Side-chain choices in a nanobody against a DUF86 protein

The starting design is a nanobody set against a largely helical face of its target, a DUF86 domain-containing protein from Cyanobacteriota.

Target sequence: MITDRDRQSLVDIINSITLAGEYLQHKSQADFEQDPILQDAIIRRIEIVGEAAARLSETARNEMQAVSWKQIIGMRNIMIHQYDRVDLQLVWDTVTQAFPRLIQSLQPYL

Starting nanobody: EVQLVESGGGLVQPGGSLTLSCAASGFTYRVLYSAWYRQAPGKKRELVAGITPGGFTTYDDSVKGRFTISRDNAKNSVYLQMNSLRAEDTAVYYCARLVLISPTEVRWVWGQGTLVTVSS

Predicted starting complex, target first:
Amino acid sequence: MITDRDRQSLVDIINSITLAGEYLQHKSQADFEQDPILQDAIIRRIEIVGEAAARLSETARNEMQAVSWKQIIGMRNIMIHQYDRVDLQLVWDTVTQAFPRLIQSLQPYL
Amino acid sequence: EVQLVESGGGLVQPGGSLTLSCAASGFTYRVLYSAWYRQAPGKKRELVAGITPGGFTTYDDSVKGRFTISRDNAKNSVYLQMNSLRAEDTAVYYCARLVLISPTEVRWVWGQGTLVTVSS
């Protein structure tokens, strides 16, 4: 059963991934790769998403089988430990492709 | 309250094109995601395409390269351009949005649907 507390974590995830996408609005991948301030802002949003996902109960994560929570939480760990070695292509693909798919995958549970 | 109204459905020949429109009205705190779903006779409703406020899109594999989702924020509208239509695209198409209705509450809002029929 997904609790109210778990639902609040899901709202936090959705807000954070939406904000990351808005930072990239009207930006090309080249624009992103040439802007260290934008890169730092996006990486911070990704870290927050991973942290919020880690706060979900194990019961909630098991109930939401359409979502690969291990990948989302592992993404956070990559950002935390290897910031200056982060593949900018991976960051770009996460925000532009994986995050929209995550929103889609959450539809049945919202 | 948020309301979504689809338009643009109809009968079209295989290989033809249609553009669906979805106009939104009413108050939201923030729009988080806009999407088109479809439901064919005897099947479950399935995602066709989605778009984030940042402009990033998702497509079902069966429509990639043929369908394009877009938005016009000034008109508070979302569109689905459907090209190279096939018989299997026949379905009722629904507009949907994930919205914040308060700083802490999200909700999916759905339109009534518009029928697209692809046949000779």
């Amino acid at each position: 059963m997904i609790t109210d507390r778990d639902r609040q974590s899901l709202v936090d995830i959705i807000n954070s991934i939406t904000l990351a996408g808005e930072y990239l609005q009207h930006k090309s991948q080249a624009d992103f790769e040439q802007d260290p301030i934008l890169q730092d802002a996006i990486i911070r949003r990704i870290e927050i998403v991973g942290e919020a996902a880690a706060r979900l109960s194990e019961t909630a994560r098991n109930e939401m089988q359409a979502v690969s929570w291990k990948q989302i939480i592992g993404m956070r760990n990559i950002m935390i430990h290897q910031y200056d070695r982060v593949d900018l292509q991976l960051v770009w693909d996460t925000v532009t492709q994986a995050f929209p798919r995550l929103i889609q995958s959450l539809q049945p549970y919202l | 309250e948020v309301q979504l109204v689809e338009s643009g459905g109809g009968l079209v020949q295989p290989g033809g094109s249609l553009t669906l429109s979805c106009a939104a009205s009413g108050f939201t705190y923030r729009v988080l995601y806009s999407a088109w779903y479809r439901q064919a006779p005897g099947k479950k409703r399935e995602l066709v395409a989605g778009i984030t406020p940042g402009g990033f899109t998702t497509y079902d594999d069966s429509v990639k390269g043929r369908f394009t989702i877009s938005r016009d924020n000034a008109k508070n509208s979302v569109y689905l351009q459907m090209n190279s239509l096939r018989a299997e695209d026949t379905a009722v198409y629904y507009c949907a949005r994930l919205v914040l209705i308060s700083p802490t509450e999200v909700r999916w809002v759905w339109g009534q649907g518009t029928l697209v029929t692809v046949s000779s």

Residues are numbered sequentially along each chain, without an antibody numbering scheme. In the binder's first binding loop, CDR1, Arg30 forms a salt bridge with target Glu22. CDR2 spans a patch that includes target Thr18, Leu24, Thr96 and Pro100, while CDR3 lies over target Gln8, Val11, Ile14, Gln107 and Leu110.

All structures and binding effects here are computed, and none is measured. Each variant is built on and compared with the baseline, the best design so far.

1. Problem: With T52I, would the binder hold the target more firmly? Solution: Yes, far more firmly, by prediction. This CDR2 side chain rests on target Pro100 before and after, and binder Thr58 now joins it there. Isoleucine is larger and lacks threonine's hydroxyl, which probably suits the nonpolar proline ring. T52I enters the baseline.

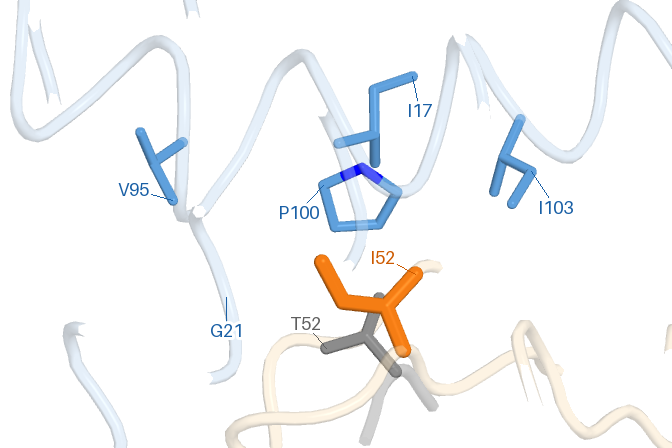
T52I, with the old side chain gray, the new one orange, and target Ile17, Gly21, Val95, Pro100 and Ile103 blue. Only one of the repeated predictions is pictured each time, with dashes for its possible hydrogen bonds; the discussion ignores those that don't recur across predictions.

2. Problem: Would you keep the L32A variant or drop it? Solution: Keep it; predicted binding improves. In CDR1, leucine presses against target Ile14 and Thr18, which alanine only grazes. Binder Pro53 takes over from Phe56 at target Gly21, binder Leu100 reaches target Thr18, and the backbone of binder Gly54 gains a hydrogen bond to target Gln25. Less bulk may let the neighboring loops settle. L32A joins the baseline.

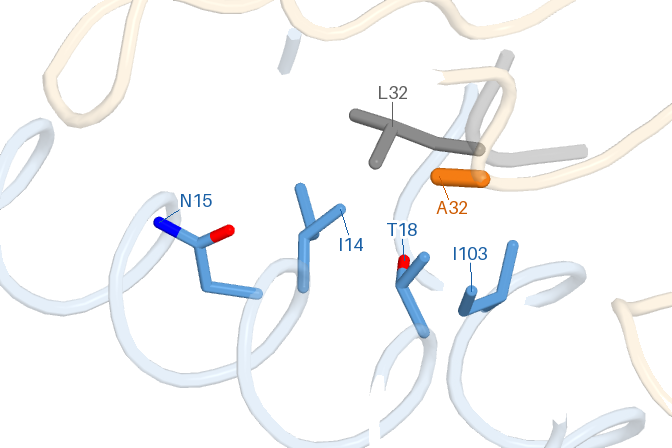
L32A with target Ile14, Asn15, Thr18 and Ile103.

3. Problem: If T104N and W108F were made, would you expect a stronger or weaker binder? Solution: Neither; the prediction is comparable to before. In CDR3, Asn104 only skims target Gln8, where threonine sat closely, and Phe108 keeps target Gln107 but loses Leu110. These contacts seem dispensable, or offset by binder Leu98 reaching target Ile103. The baseline stays.

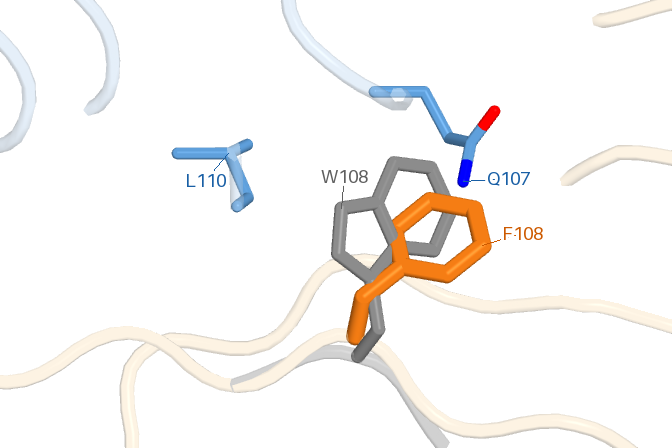
W108F with target Gln107 and Leu110.

4. Problem: How does P53Q with L100P look for binding? Solution: Poor; modelled binding deteriorates, and the pair is discarded. Binder position 53 loses target Gly21, the backbone hydrogen bond to target Gln25 disappears, and the new CDR3 proline gives up leucine's contacts with target Asn15 and Thr18. Removing or adding a proline can reshape a loop, so either replacement could be responsible.

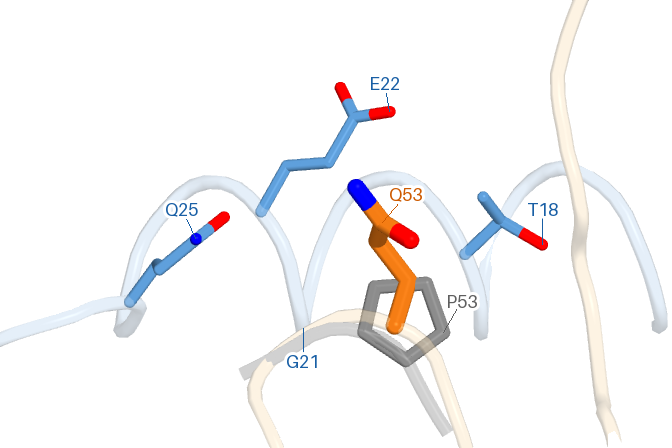
P53Q with target Thr18, Gly21, Glu22 and Gln25.

5. Problem: Would R30K and F56H together give a firmer hold? Solution: No, the predicted hold is less firm, so the baseline stands. Binder Lys30 lacks the salt bridge to target Glu22, and the more polar His56 trades target Leu24 for Trp92 while keeping Thr96. The hydrogen bond to target Gln25 also goes. Poorer nonpolar packing may contribute, but the two replacements cannot be separated here.

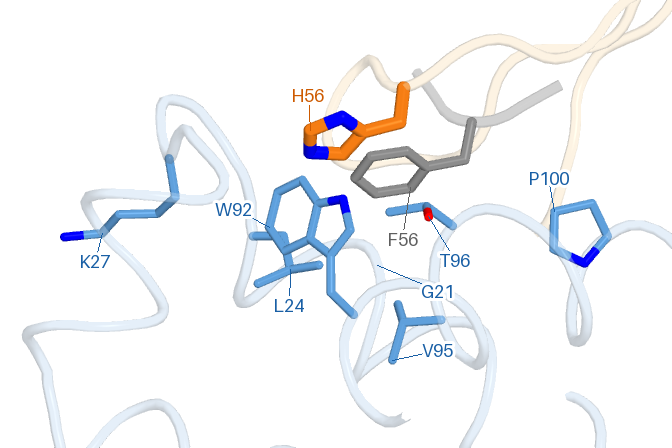
F56H with target Leu24, Trp92, Thr96 and their neighbors.

6. Problem: Would you keep or drop L100S? Solution: Either way, computed binding hardly shifts, so the baseline retains leucine. In CDR3, serine exchanges packing against target Asn15 and Thr18 for a hydrogen bond to Asn15, apparently an even trade on this polar patch.

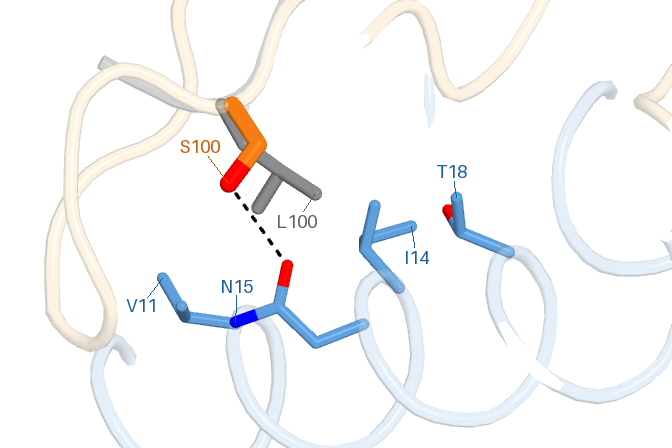
L100S with target Val11, Ile14, Asn15 and Thr18.

7. Problem: Would F56Y make a stronger or weaker binder? Solution: Neither; predicted affinity is comparable, and the baseline is unchanged. Both rings lie against target Leu24 and Thr96, suggesting that the aromatic surface does the work and the hydroxyl adds little.

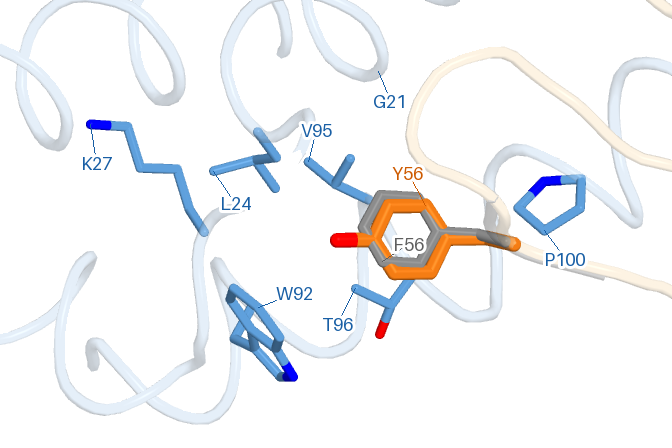
F56Y with target Leu24, Thr96 and their neighbors.

8. Problem: How does P53A look for binding? Solution: Unremarkable, with the prediction about the same. Alanine keeps target Thr18 but loses Gly21 and Glu22, and binder Gly54 no longer bonds to target Gln25. Those contacts appear not to be essential, so their loss alone is unlikely to explain variant 4. Proline stays.

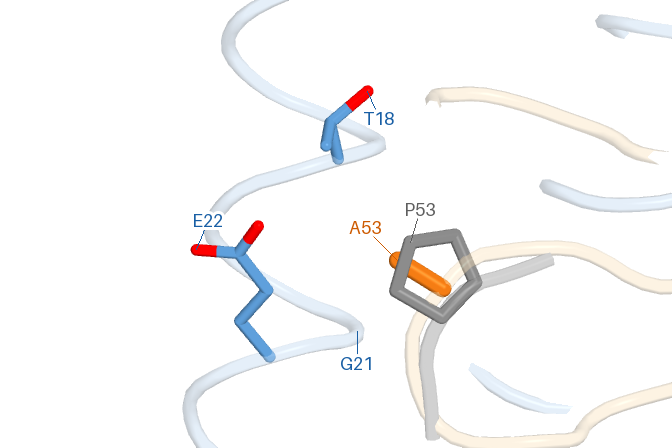
P53A with target Thr18, Gly21 and Glu22.

9. Problem: With T58Q, would the binder grip more firmly? Solution: No, it is expected to grip about as before. Glutamine in CDR2 still meets target Pro100 and Arg101, and leans on target Gln104 in place of threonine's hydrogen bond. One polar side chain seems to serve as well as the other, and threonine remains.

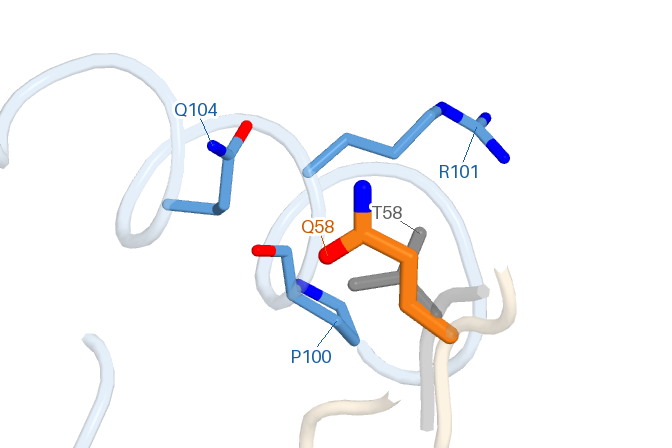
T58Q with target Pro100, Arg101 and Gln104.

10. Problem: Is L98I one to keep or drop? Solution: It makes little difference to predicted binding, so leucine stays. Both isomers cover target Ile14 and Leu110 from CDR3, and isoleucine also reaches target Ile103. This hydrophobic patch appears to accept either shape.

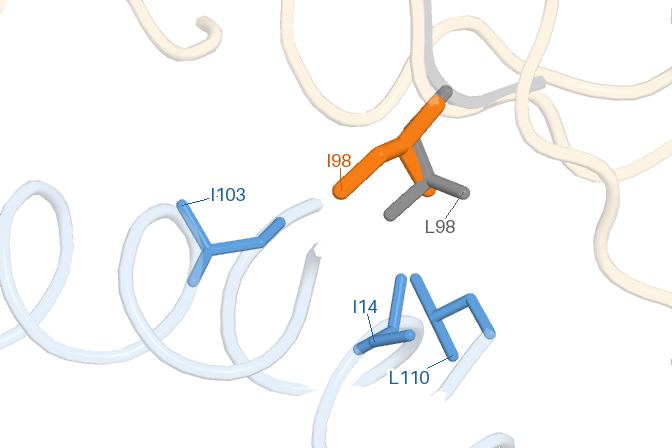
L98I with target Ile14, Ile103 and Leu110.

11. Problem: If T57Y were made, would binding be stronger or weaker? Solution: Neither, as modelled, and the baseline holds. Threonine only brushes target Thr96 and Pro100, and tyrosine only the latter, so the added ring in CDR2 seems to find little to rest on.

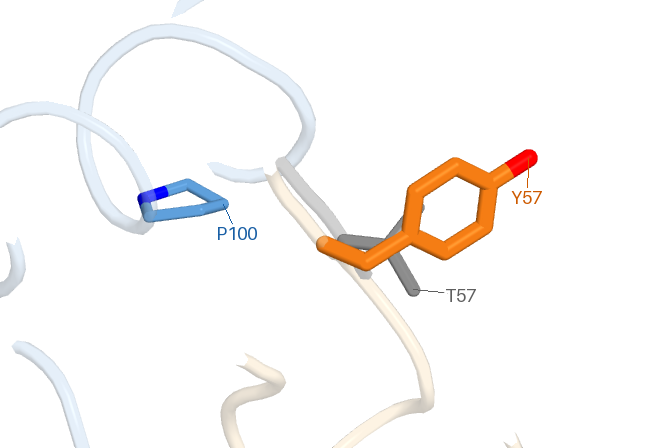
T57Y with target Pro100.

12. Problem: How does W108F look on its own? Solution: Unremarkable, with predicted binding essentially unchanged. As in variant 3, the smaller ring keeps target Gln107 and loses Leu110, while binder Leu100 leaves target Thr18. One ring seems sufficient, though the baseline retains tryptophan.

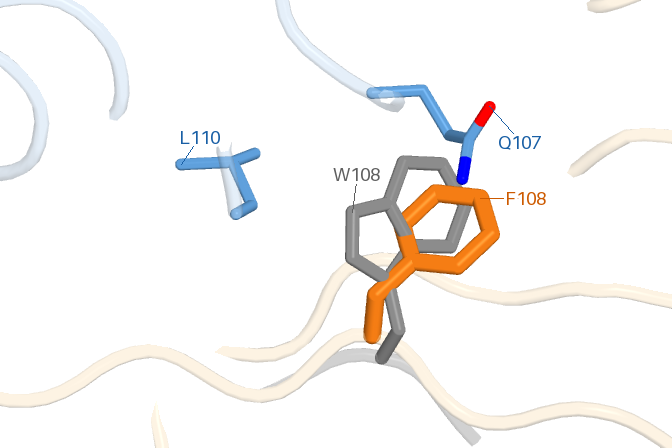
W108F alone, with target Gln107 and Leu110.

13. Problem: Would G54A make the binder hold on more firmly? Solution: No, less firmly in the prediction, so glycine stays. Alanine meets target Gly21 and Leu24, but the backbone bond to target Gln25 is lost, binder Pro53 leaves target Thr18, and binder Phe56 leaves target Leu24. Since variant 8 tolerates losing that bond, the likelier cause is a methyl group crowding CDR2 out of position.

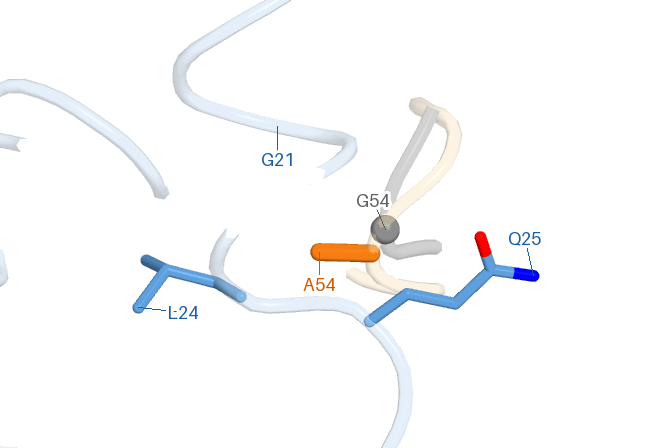
G54A with target Gly21, Leu24 and Gln25.

14. Problem: Would you keep or drop G54L with L100V? Solution: Drop it; predicted binding suffers badly. Binder Leu54 contacts target Gly21 and Leu24 without the bond to Gln25, and binder Val100 scarcely reaches target Asn15 and Thr18. Despite new hydrogen bonds elsewhere, binder Pro53 and Leu47 also lose contacts. Crowding at position 54 would fit variant 13, although valine may share the cost.

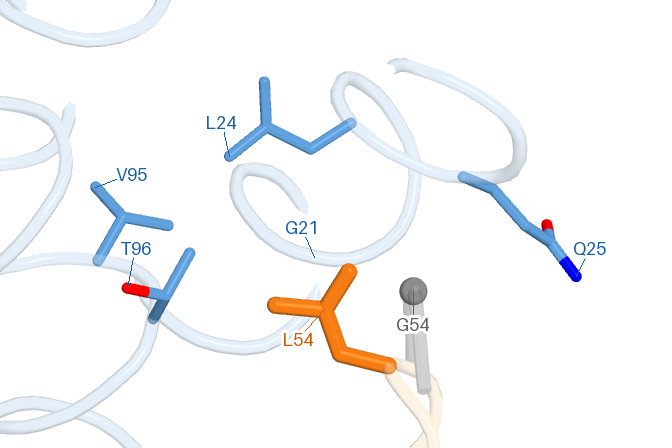
G54L with target Gly21, Leu24, Gln25, Val95 and Thr96.

15. Problem: Would I52F with L100F yield a stronger or weaker binder? Solution: Neither; the computed result is comparable, and the baseline stands. Binder Phe52 spreads beyond target Pro100 into a nonpolar patch including Ile17, Val95, Phe99 and Ile103, while binder Phe100 trades target Thr18 for Ile14. Binder Thr58 and Val106 lose target Pro100 and Val11, respectively, so gains and losses may cancel.

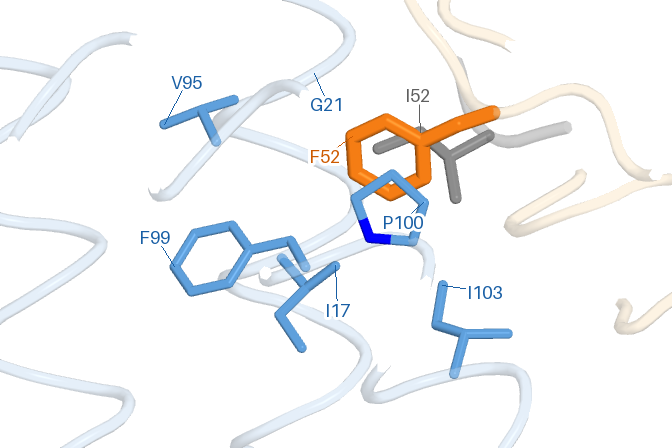
I52F with target Ile17, Gly21, Val95, Phe99, Pro100 and Ile103.

16. Problem: How does I52L with V106W look for binding? Solution: Very poor; predicted binding deteriorates sharply, and neither is kept. Binder Leu52 still touches target Pro100, and Trp106 in CDR3 adds packing and a hydrogen bond at target Asn15. Other binder residues lose contacts with target Thr18, Gly21 and Gln25. The bulky tryptophan may shift the binder, but leucine's different branching could also matter.

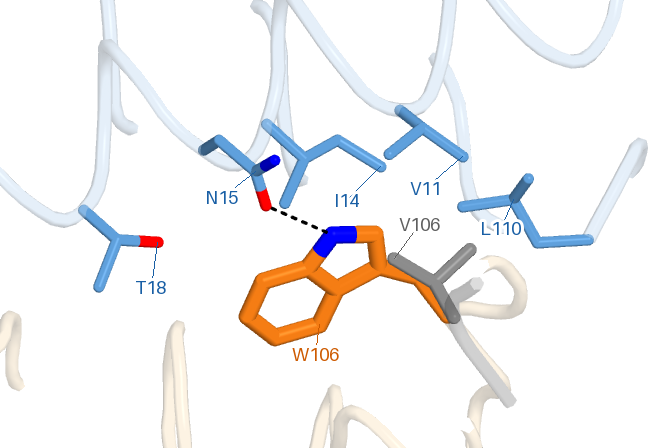
V106W with target Val11, Ile14, Asn15, Thr18 and Leu110.

17. Problem: With E105V, would the hold be firmer? Solution: No, it is modelled as about the same, and glutamate remains. Both side chains merely graze target Val11 from CDR3, which may be why exchanging a charge for a nonpolar group matters little.

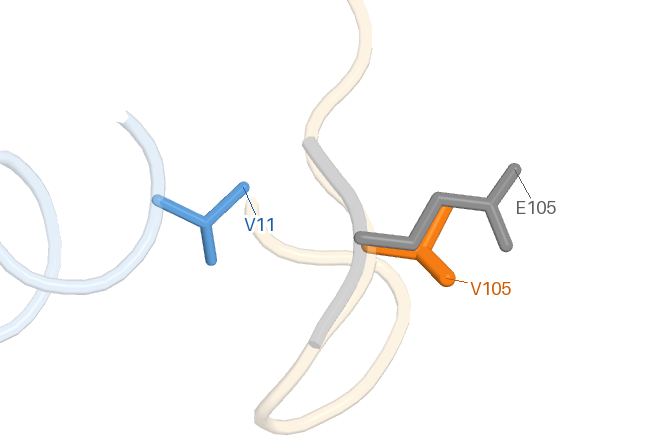
E105V with target Val11.

18. Problem: Would you keep or drop V99L with E105Q? Solution: Keep it; predicted binding improves, and both enter the baseline. Before and after, binder position 99 has no lasting target contact and position 105 only brushes target Val11. Elsewhere, binder Tyr33 and framework Tyr37 gain hydrogen bonds to target Gln104. The replaced residues' contacts do not explain the gain, which may be indirect, and neither can be credited alone.

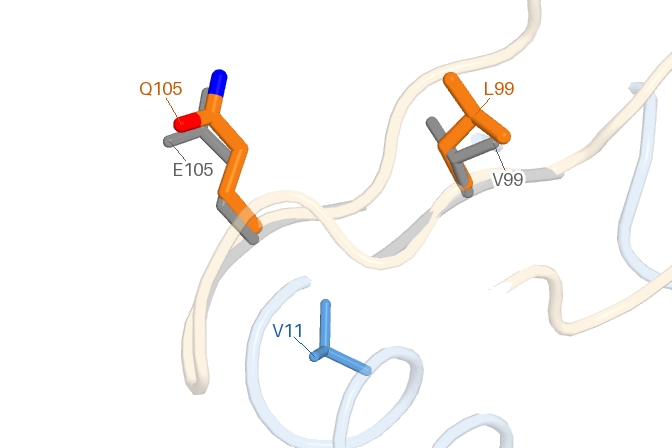
V99L and E105Q with target Val11.

19. Problem: If R30E were made, would you expect a stronger or weaker binder? Solution: Neither; predicted affinity is comparable, and arginine stays. Glutamate touches target Thr18 and replaces the salt bridge with a like charge near target Glu22. That bridge therefore seems to contribute little, perhaps because water screens the charges.

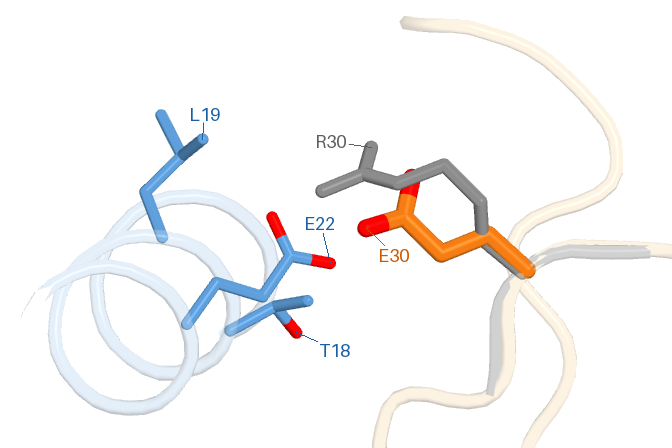
R30E with target Thr18, Leu19 and Glu22.

The best design overall is variant 18, which carries L32A, T52I, V99L and E105Q. It is predicted to bind far better than the start, and its interface is modelled with confidence.

Final nanobody: EVQLVESGGGLVQPGGSLTLSCAASGFTYRVAYSAWYRQAPGKKRELVAGIIPGGFTTYDDSVKGRFTISRDNAKNSVYLQMNSLRAEDTAVYYCARLLLISPTQVRWVWGQGTLVTVSS

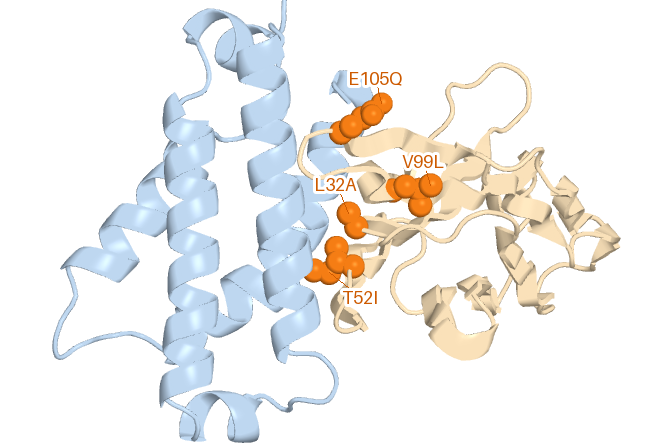
The final complex, with the target pale blue, the binder pale orange, and side chains that differ from the start as orange spheres.

Against this target, the predictions favor a closely seated CDR2: isoleucine at binder position 52 against target Ile17 and Pro100, glycine at 54 beside target Gln25, and phenylalanine or tyrosine at 56 over target Leu24 and Thr96. In CDR1, they prefer small alanine to leucine at 32.

The favored CDR3 has leucine or isoleucine at 98 and valine at 106 around target Ile14, with an aromatic ring at 108 against target Gln107. Binder Leu99 and Gln105 are favored as a pair, in a design where binder Tyr33 and Tyr37 both hydrogen-bond to target Gln104. There is latitude at binder positions 30, 57 and 58, and serine serves about as well as leucine at 100.

The predictions argue against enlarging binder Gly54, and against the pairs P53Q with L100P, R30K with F56H, and I52L with V106W. They give no reward for extra contact at one residue when its neighbors are pushed off the target.